Designing a minibinder against an actinomycete UbiC transcription regulator-associated domain

A leucine on a beta strand, offering both its greasy side chain and its backbone to a partner, marks this site on the UbiC transcription regulator-associated domain-containing protein from Actinomycetes. Other hydrophobic residues surround it, with arginines and a glutamate nearby. The binder is a 68-residue minibinder. All structures here are computed, and each change in binding is a model's estimate for that variant, not a measurement.

Target sequence: MVHDDKGQVMAEDERVEVRVLLTVGDDAELVTLEHSAEAPLRVPAADIARDAGLPAGELPGRRFTAVRRGDGFQDFRLVDDPRV

Starting design: PPPPNYEYIIERESRNVFIVRAPSGATMRVTFDPDDPDFPTGRVEGDDEGLRDNWPRIRREAIRLFRQ

Predicted structure:
Amino acid sequence: MVHDDKGQVMAEDERVEVRVLLTVGDDAELVTLEHSAEAPLRVPAADIARDAGLPAGELPGRRFTAVRRGDGFQDFRLVDDPRV
Amino acid sequence: PPPPNYEYIIERESRNVFIVRAPSGATMRVTFDPDDPDFPTGRVEGDDEGLRDNWPRIRREAIRLFRQ
């Protein structure tokens, strides 16, 4: 028997890895597959800090996963604590 | 637009850390992970867009200095 849940388009939220390249003022700048270190994506640092439970000053160098939504990201989660 | 001719000084603070000082008094801390030397990261103190705007040049220079 084929179970087919038609009638609803499931938007597949792509969870990707991003890395914080730098912080400046209230912003963090990210390297992603689409944004290189020479042209990083700028996002509010507070979004990452809130989602991941880290102070904004500890963001540079850290890797996160996040859900791509349009040209931005949400739901940042810290990838394995590099301090170990 | 091309990056301005912004006068900054790069100083090595430690094996993996450089401090970049701007004429405004703002600084940027450039930190290397020795296991990933092509991905230095920066933290600008003082909200200086001149340092941020020059990040591509600062990054390349810091990588070159770090690899020596």

The leucine is the target's L21. In the starting design, G42 and V44 of the binder's fourth strand pair backbone to backbone with the target strand that carries L21 and T23. The preceding binder loop reaches toward target R19, while the binder's helix meets target L21, L22, V24, E29 and R42. Each trial is made on the running best and compared with it.

Trial 1 makes the substitution G42V in the binder's fourth strand, where the glycine backbone hydrogen-bonds to target L21 and T23. It is predicted to destabilize the complex greatly. No reliable bound arrangement emerges, probably because the paired strands leave no room for a branched side chain. The starting design stays.

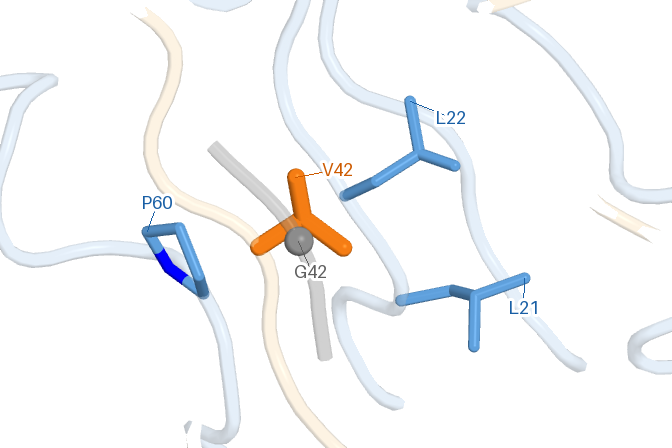
G42V is laid onto the earlier design's pose, with the old residue in gray, the new side chain in orange and target L21, L22 and P60 in blue. Each close-up shows one of several predicted models, with close polar atoms joined by dashes; the text counts only contacts that most of the models share.

Trial 2 combines G42F, at the same strand-pairing glycine, with P40W, at a loop proline that only grazes target L21. A large loss of affinity is expected, and the binder's placement becomes uncertain. Crowding at position 42 could again be responsible, though the loss of the rigid proline may contribute.

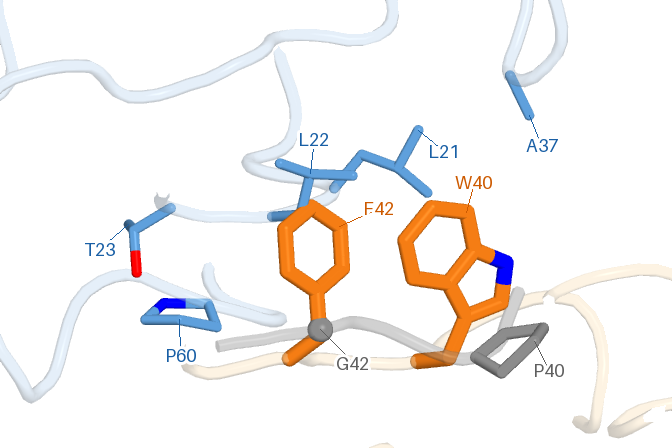
G42F and P40W are overlaid on the earlier pose beside target L21, L22, T23, A37 and P60.

Trial 3 introduces E45F in the loop after the fourth strand and F66W in the helix. Neither original residue keeps a contact with the target. The pair is predicted to stabilize the complex, and both substitutions enter the running best. The new side chains make no lasting contact either, so direct interactions do not explain the gain, and neither can take sole credit.

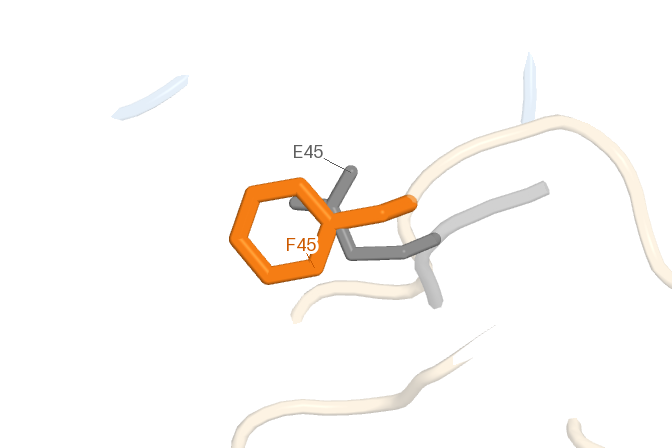
E45F is shown with no target residue near enough to draw.

Trial 4 pairs T41L with W55L. Binder T41, on the fourth strand, rests against target L21, P60 and G61, and the helix residue W55 covers target L21 and L22. Together the substitutions are expected to reduce affinity sharply and are dropped. The variant has no dependable docking position. Leucine may fit the threonine's niche poorly, cover less surface than tryptophan, or both.

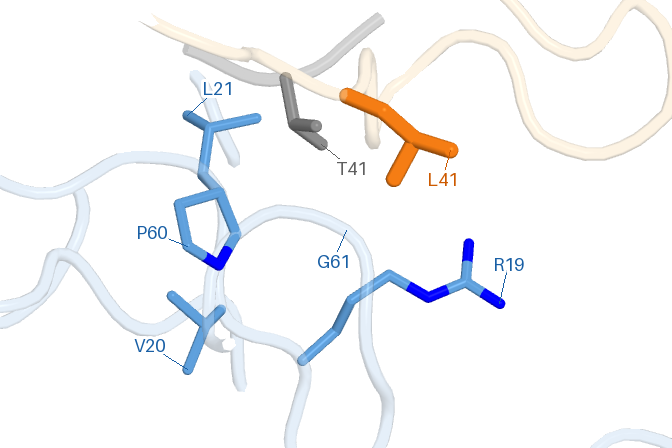
T41L appears among target R19, V20, L21, P60 and G61.

Trial 5 changes two binder loops with D36Y and G46M. In the running best, D36 forms a salt bridge with target R19, and the G46 backbone hydrogen-bonds to target G25. The complex is predicted to be much less stable, with no well-defined binding geometry. Tyrosine gives up the negative charge and methionine restricts a flexible backbone, so either could be the cause.

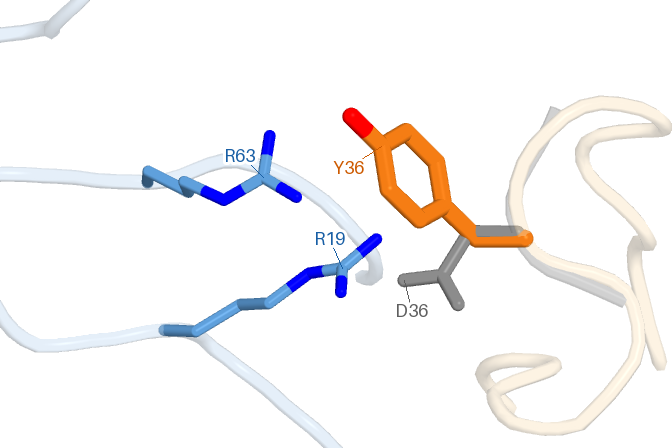
D36Y is placed on the earlier pose next to target R19 and R63.

Trial 6 tests T41S alone, trimming a methyl group from the side chain that meets target L21, P60 and G61. This is predicted to destabilize the complex severely. Serine holds on to P60 only, and a new contact between binder R52 and target R42 does not compensate. The methyl probably fills a small hollow, and threonine's preference for strands may also help.

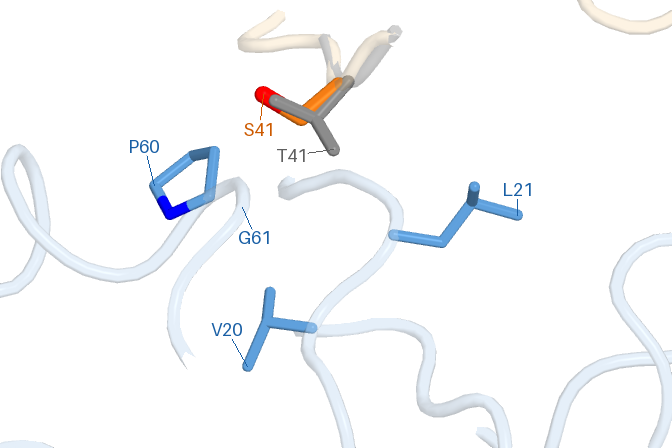
T41S is shown with target V20, L21, P60 and G61.

Trial 7 makes G46S, at the loop glycine bonded to target G25, and W55P, at the helix tryptophan lying on target L21 and L22. Expected affinity falls steeply, and the binder cannot be placed with confidence. Proline removes the aromatic ring and tends to break helices, which is a plausible cause, although the serine's share is unknown.

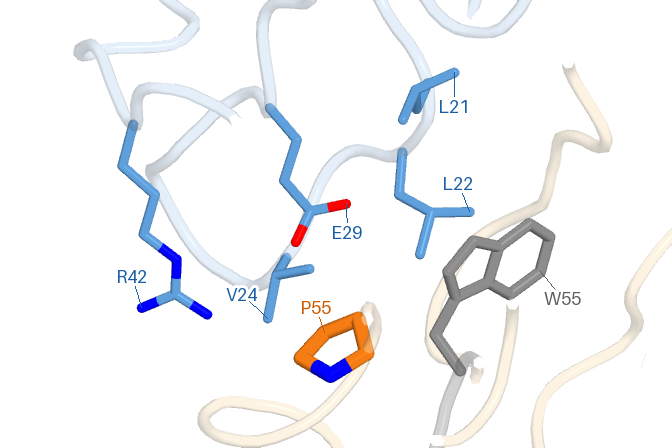
W55P is seen with target L21, L22, V24, E29 and R42.

Trial 8 joins F39Y to R52V. The binder's loop residue F39 lies against target R19, L21 and V31. Its helix residue R52 stretches over target L22, V24 and E29, forming a salt bridge with that glutamate. The prediction is a strongly destabilized complex, with no settled binding mode. Valine lacks arginine's reach and charge, and tyrosine brings a hydroxyl to a largely nonpolar patch, so both may carry a cost.

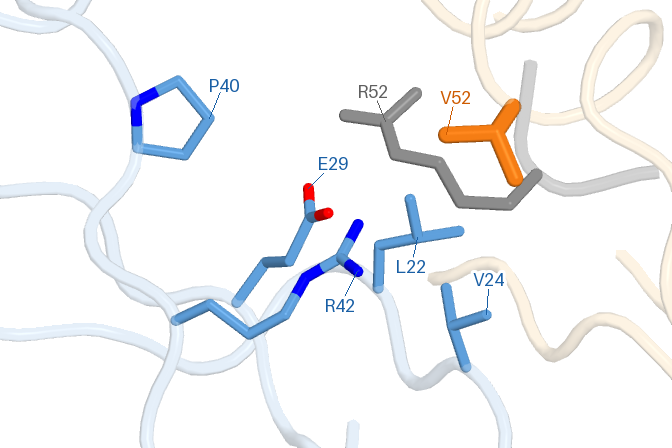
R52V is drawn with target L22, V24, E29, P40 and R42.

In trial 9, F39S replaces the ring that covers target R19, L21 and V31 with a small polar group. The substitution is expected to reduce affinity greatly. No trustworthy bound structure results, which suggests that this patch needs a sizeable hydrophobic cover.

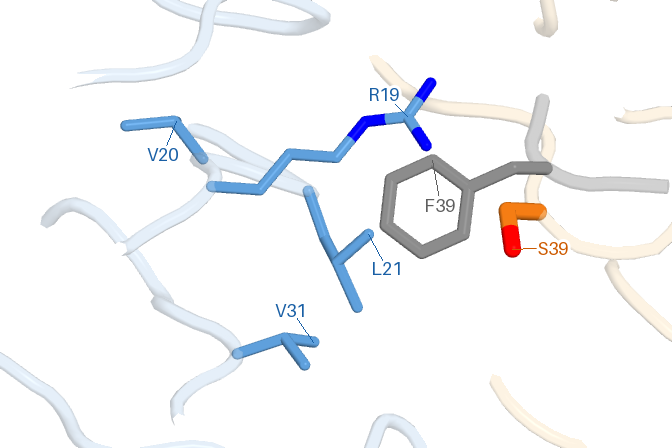
F39S is shown beside target R19, V20, L21 and V31.

Trial 10 makes E49Q in the binder's helix, where the glutamate forms a salt bridge with target R42. It is predicted to destabilize the complex, though less drastically than the earlier losses, and is not kept. Glutamine makes no persistent contact with the target. Since the two side chains are similar in size, the charge is probably what matters.

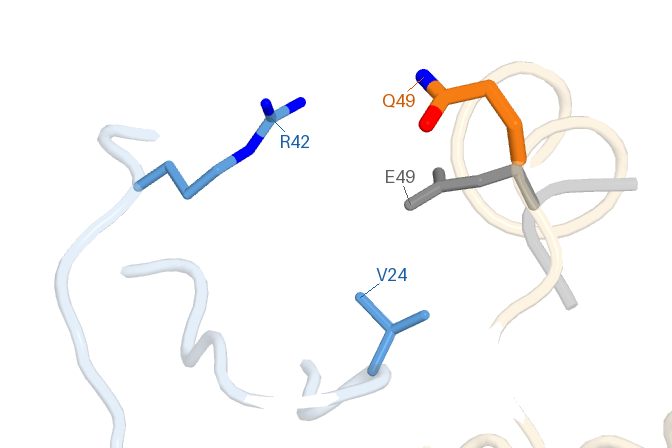
E49Q appears with target V24 and R42.

Trial 11 combines T41S, at the threonine touching target L21, P60 and G61, with W66Y, at a helix position with no regular target contact. Much lower affinity is expected. Serine again touches only P60, and the tyrosine stays unengaged. Binder F39 loses target V31, while binder R52 gains target R42. The result resembles that of T41S alone, so it says little about position 66.

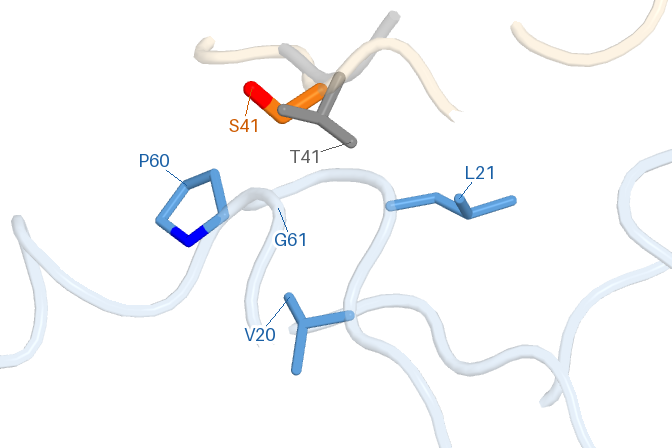
T41S is pictured among target V20, L21, P60 and G61.

Trial 12 puts T41I into the same niche by target L21, P60 and G61, keeping threonine's branching but exchanging its hydroxyl for an ethyl group. A large destabilization is predicted, and the binder finds no reliable position. Branching is evidently not enough. With serine also disfavored, the niche seems to call for threonine's size and perhaps its hydroxyl.

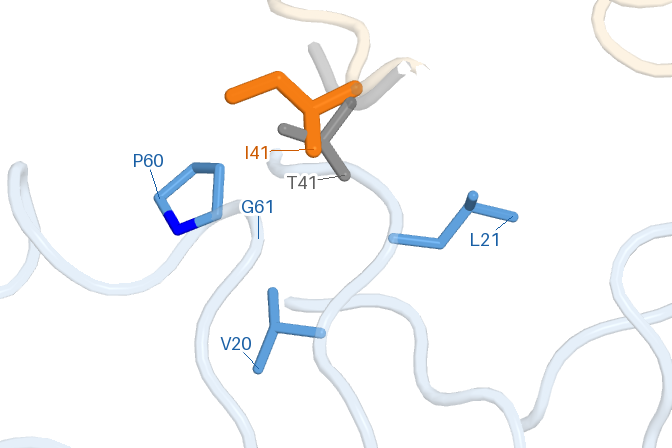
T41I is shown with target V20, L21, P60 and G61.

Trial 13 tries G42I at the glycine whose backbone pairs with target L21 and T23. Affinity is expected to drop far below that of the running best, and the bound geometry is unresolved. As with valine and phenylalanine, the likely problem is a side chain that holds the strands apart.

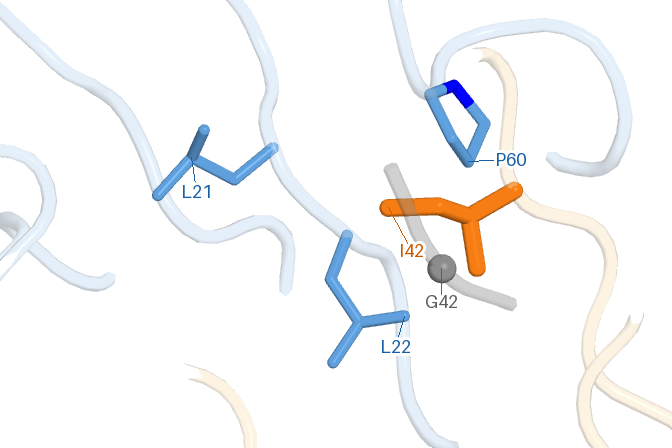
G42I is drawn beside target L21, L22 and P60.

Trial 14 makes F39D, putting an acid where the ring meets target R19, L21 and V31. This is predicted to destabilize the complex heavily, leaving no convincing bound arrangement. Any attraction to R19 apparently cannot replace the lost hydrophobic packing.

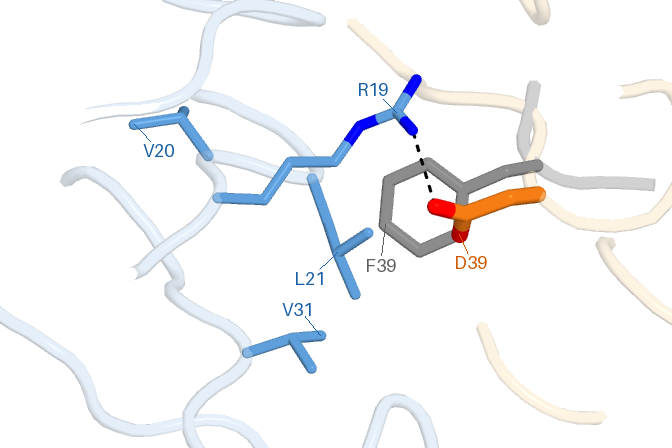
F39D appears with target R19, V20, L21 and V31.

Trial 15 makes F39W, putting a larger ring system against the same target residues, R19, L21 and V31. The substitution is expected to enhance affinity and joins E45F and F66W in the running best. Tryptophan keeps those contacts and also reaches target V20. Its broad face probably covers the patch more fully, consistent with the losses predicted for serine and aspartate.

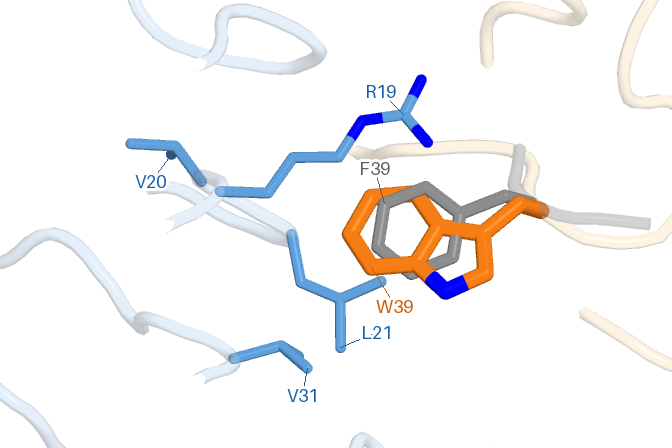
F39W appears with target R19, V20, L21 and V31.

Trial 16 introduces A26G in the binder's third strand, at a residue with no sustained target contact. The complex is predicted to be less stable, so alanine stays. Glycine makes no contact either, but binder W39 loses its touch on target V20. A more flexible strand may support the binding loop less well, though that link is indirect.

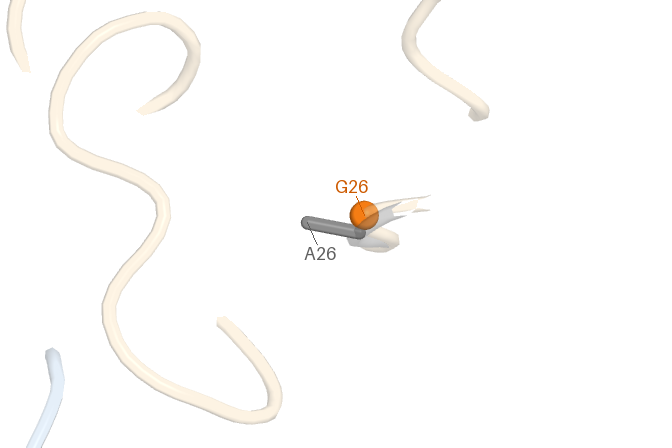
A26G is shown without target residues, as none lies close enough.

Trial 17 applies T41S with W39 now in place, the threonine still sitting against target L21, P60 and G61. Once more a steep reduction in affinity is expected. Serine retains L21 and P60 but loses G61. Elsewhere, binder W39 leaves target V20, binder G46 loses its hydrogen bond to target G25, and binder E49 loses its salt bridge to target R42. The spread of these losses suggests that threonine helps seat the whole binder.

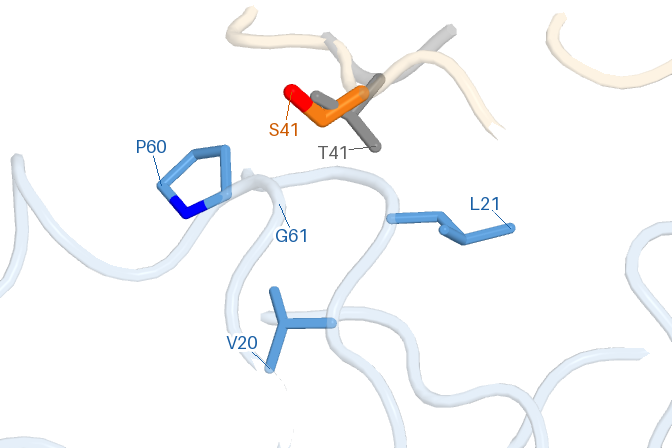
T41S is seen next to target V20, L21, P60 and G61.

Trial 18 couples T41S at that same threonine with R43Q, at a fourth-strand arginine that leans on target G57. The pair is predicted to destabilize the complex greatly and is discarded. Serine touches target L21 and P60, glutamine shifts to P60, and binder V44 gains a backbone hydrogen bond to target G25. Binder W39 trades target R19, V20 and V31 for A37, apparently sliding away from its patch. Because T41S is already costly alone, the effect of R43Q remains unclear.

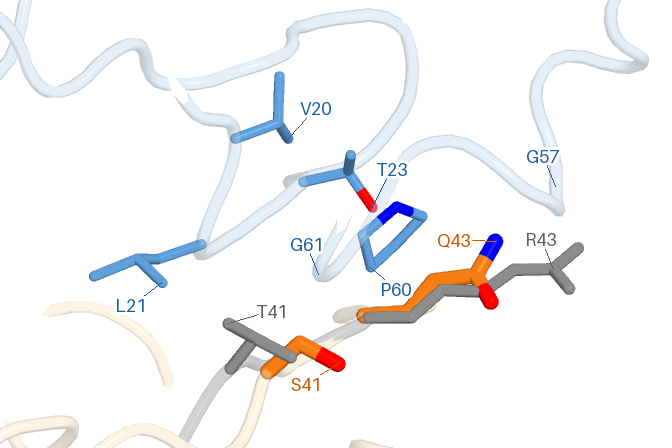
T41S and R43Q are shown with target V20, L21, T23, G57, P60 and G61.

The best design overall comes from trial 15 and carries F39W, E45F and F66W. It is predicted to form a far more stable complex than the starting design, with a confidently modelled interface.

Final design: PPPPNYEYIIERESRNVFIVRAPSGATMRVTFDPDDPDWPTGRVFGDDEGLRDNWPRIRREAIRLWRQ

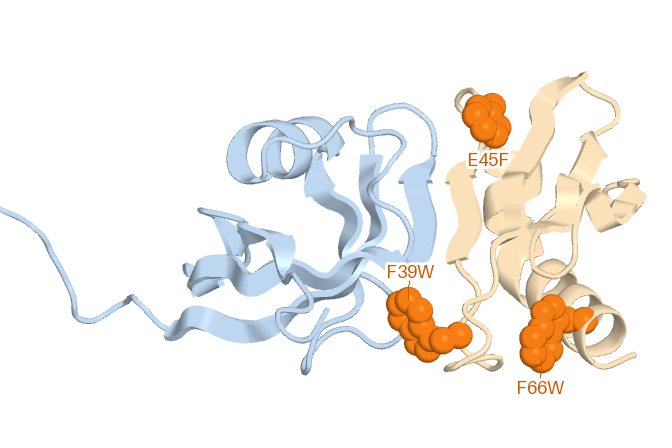
The whole final complex shows the target in pale blue and the binder in pale orange, with side chains that differ from the start as orange spheres.

The predictions favor a binder that pairs its backbone with target L21, T23 and G25, here through G42, V44 and G46. Binder position 42 does best as glycine, and position 41 as threonine, fitted against target L21, P60 and G61. Position 39 wants a large aromatic side chain over target R19, V20, L21 and V31, with tryptophan preferred to phenylalanine. Position 49 favors an acid facing target R42.

The modelled interface also uses binder D36 against target R19, binder R52 against target E29 and the neighboring hydrophobic residues, and binder W55 on target L22. These are reasonable to keep, although they were changed only in combinations. Away from the interface, the predictions favor binder A26 over glycine, and F45 and W66 as a pair. They argue against bulky residues at 42, either trimming or enlarging the threonine at 41, small polar or acidic residues at 39, and removing the charge at 49.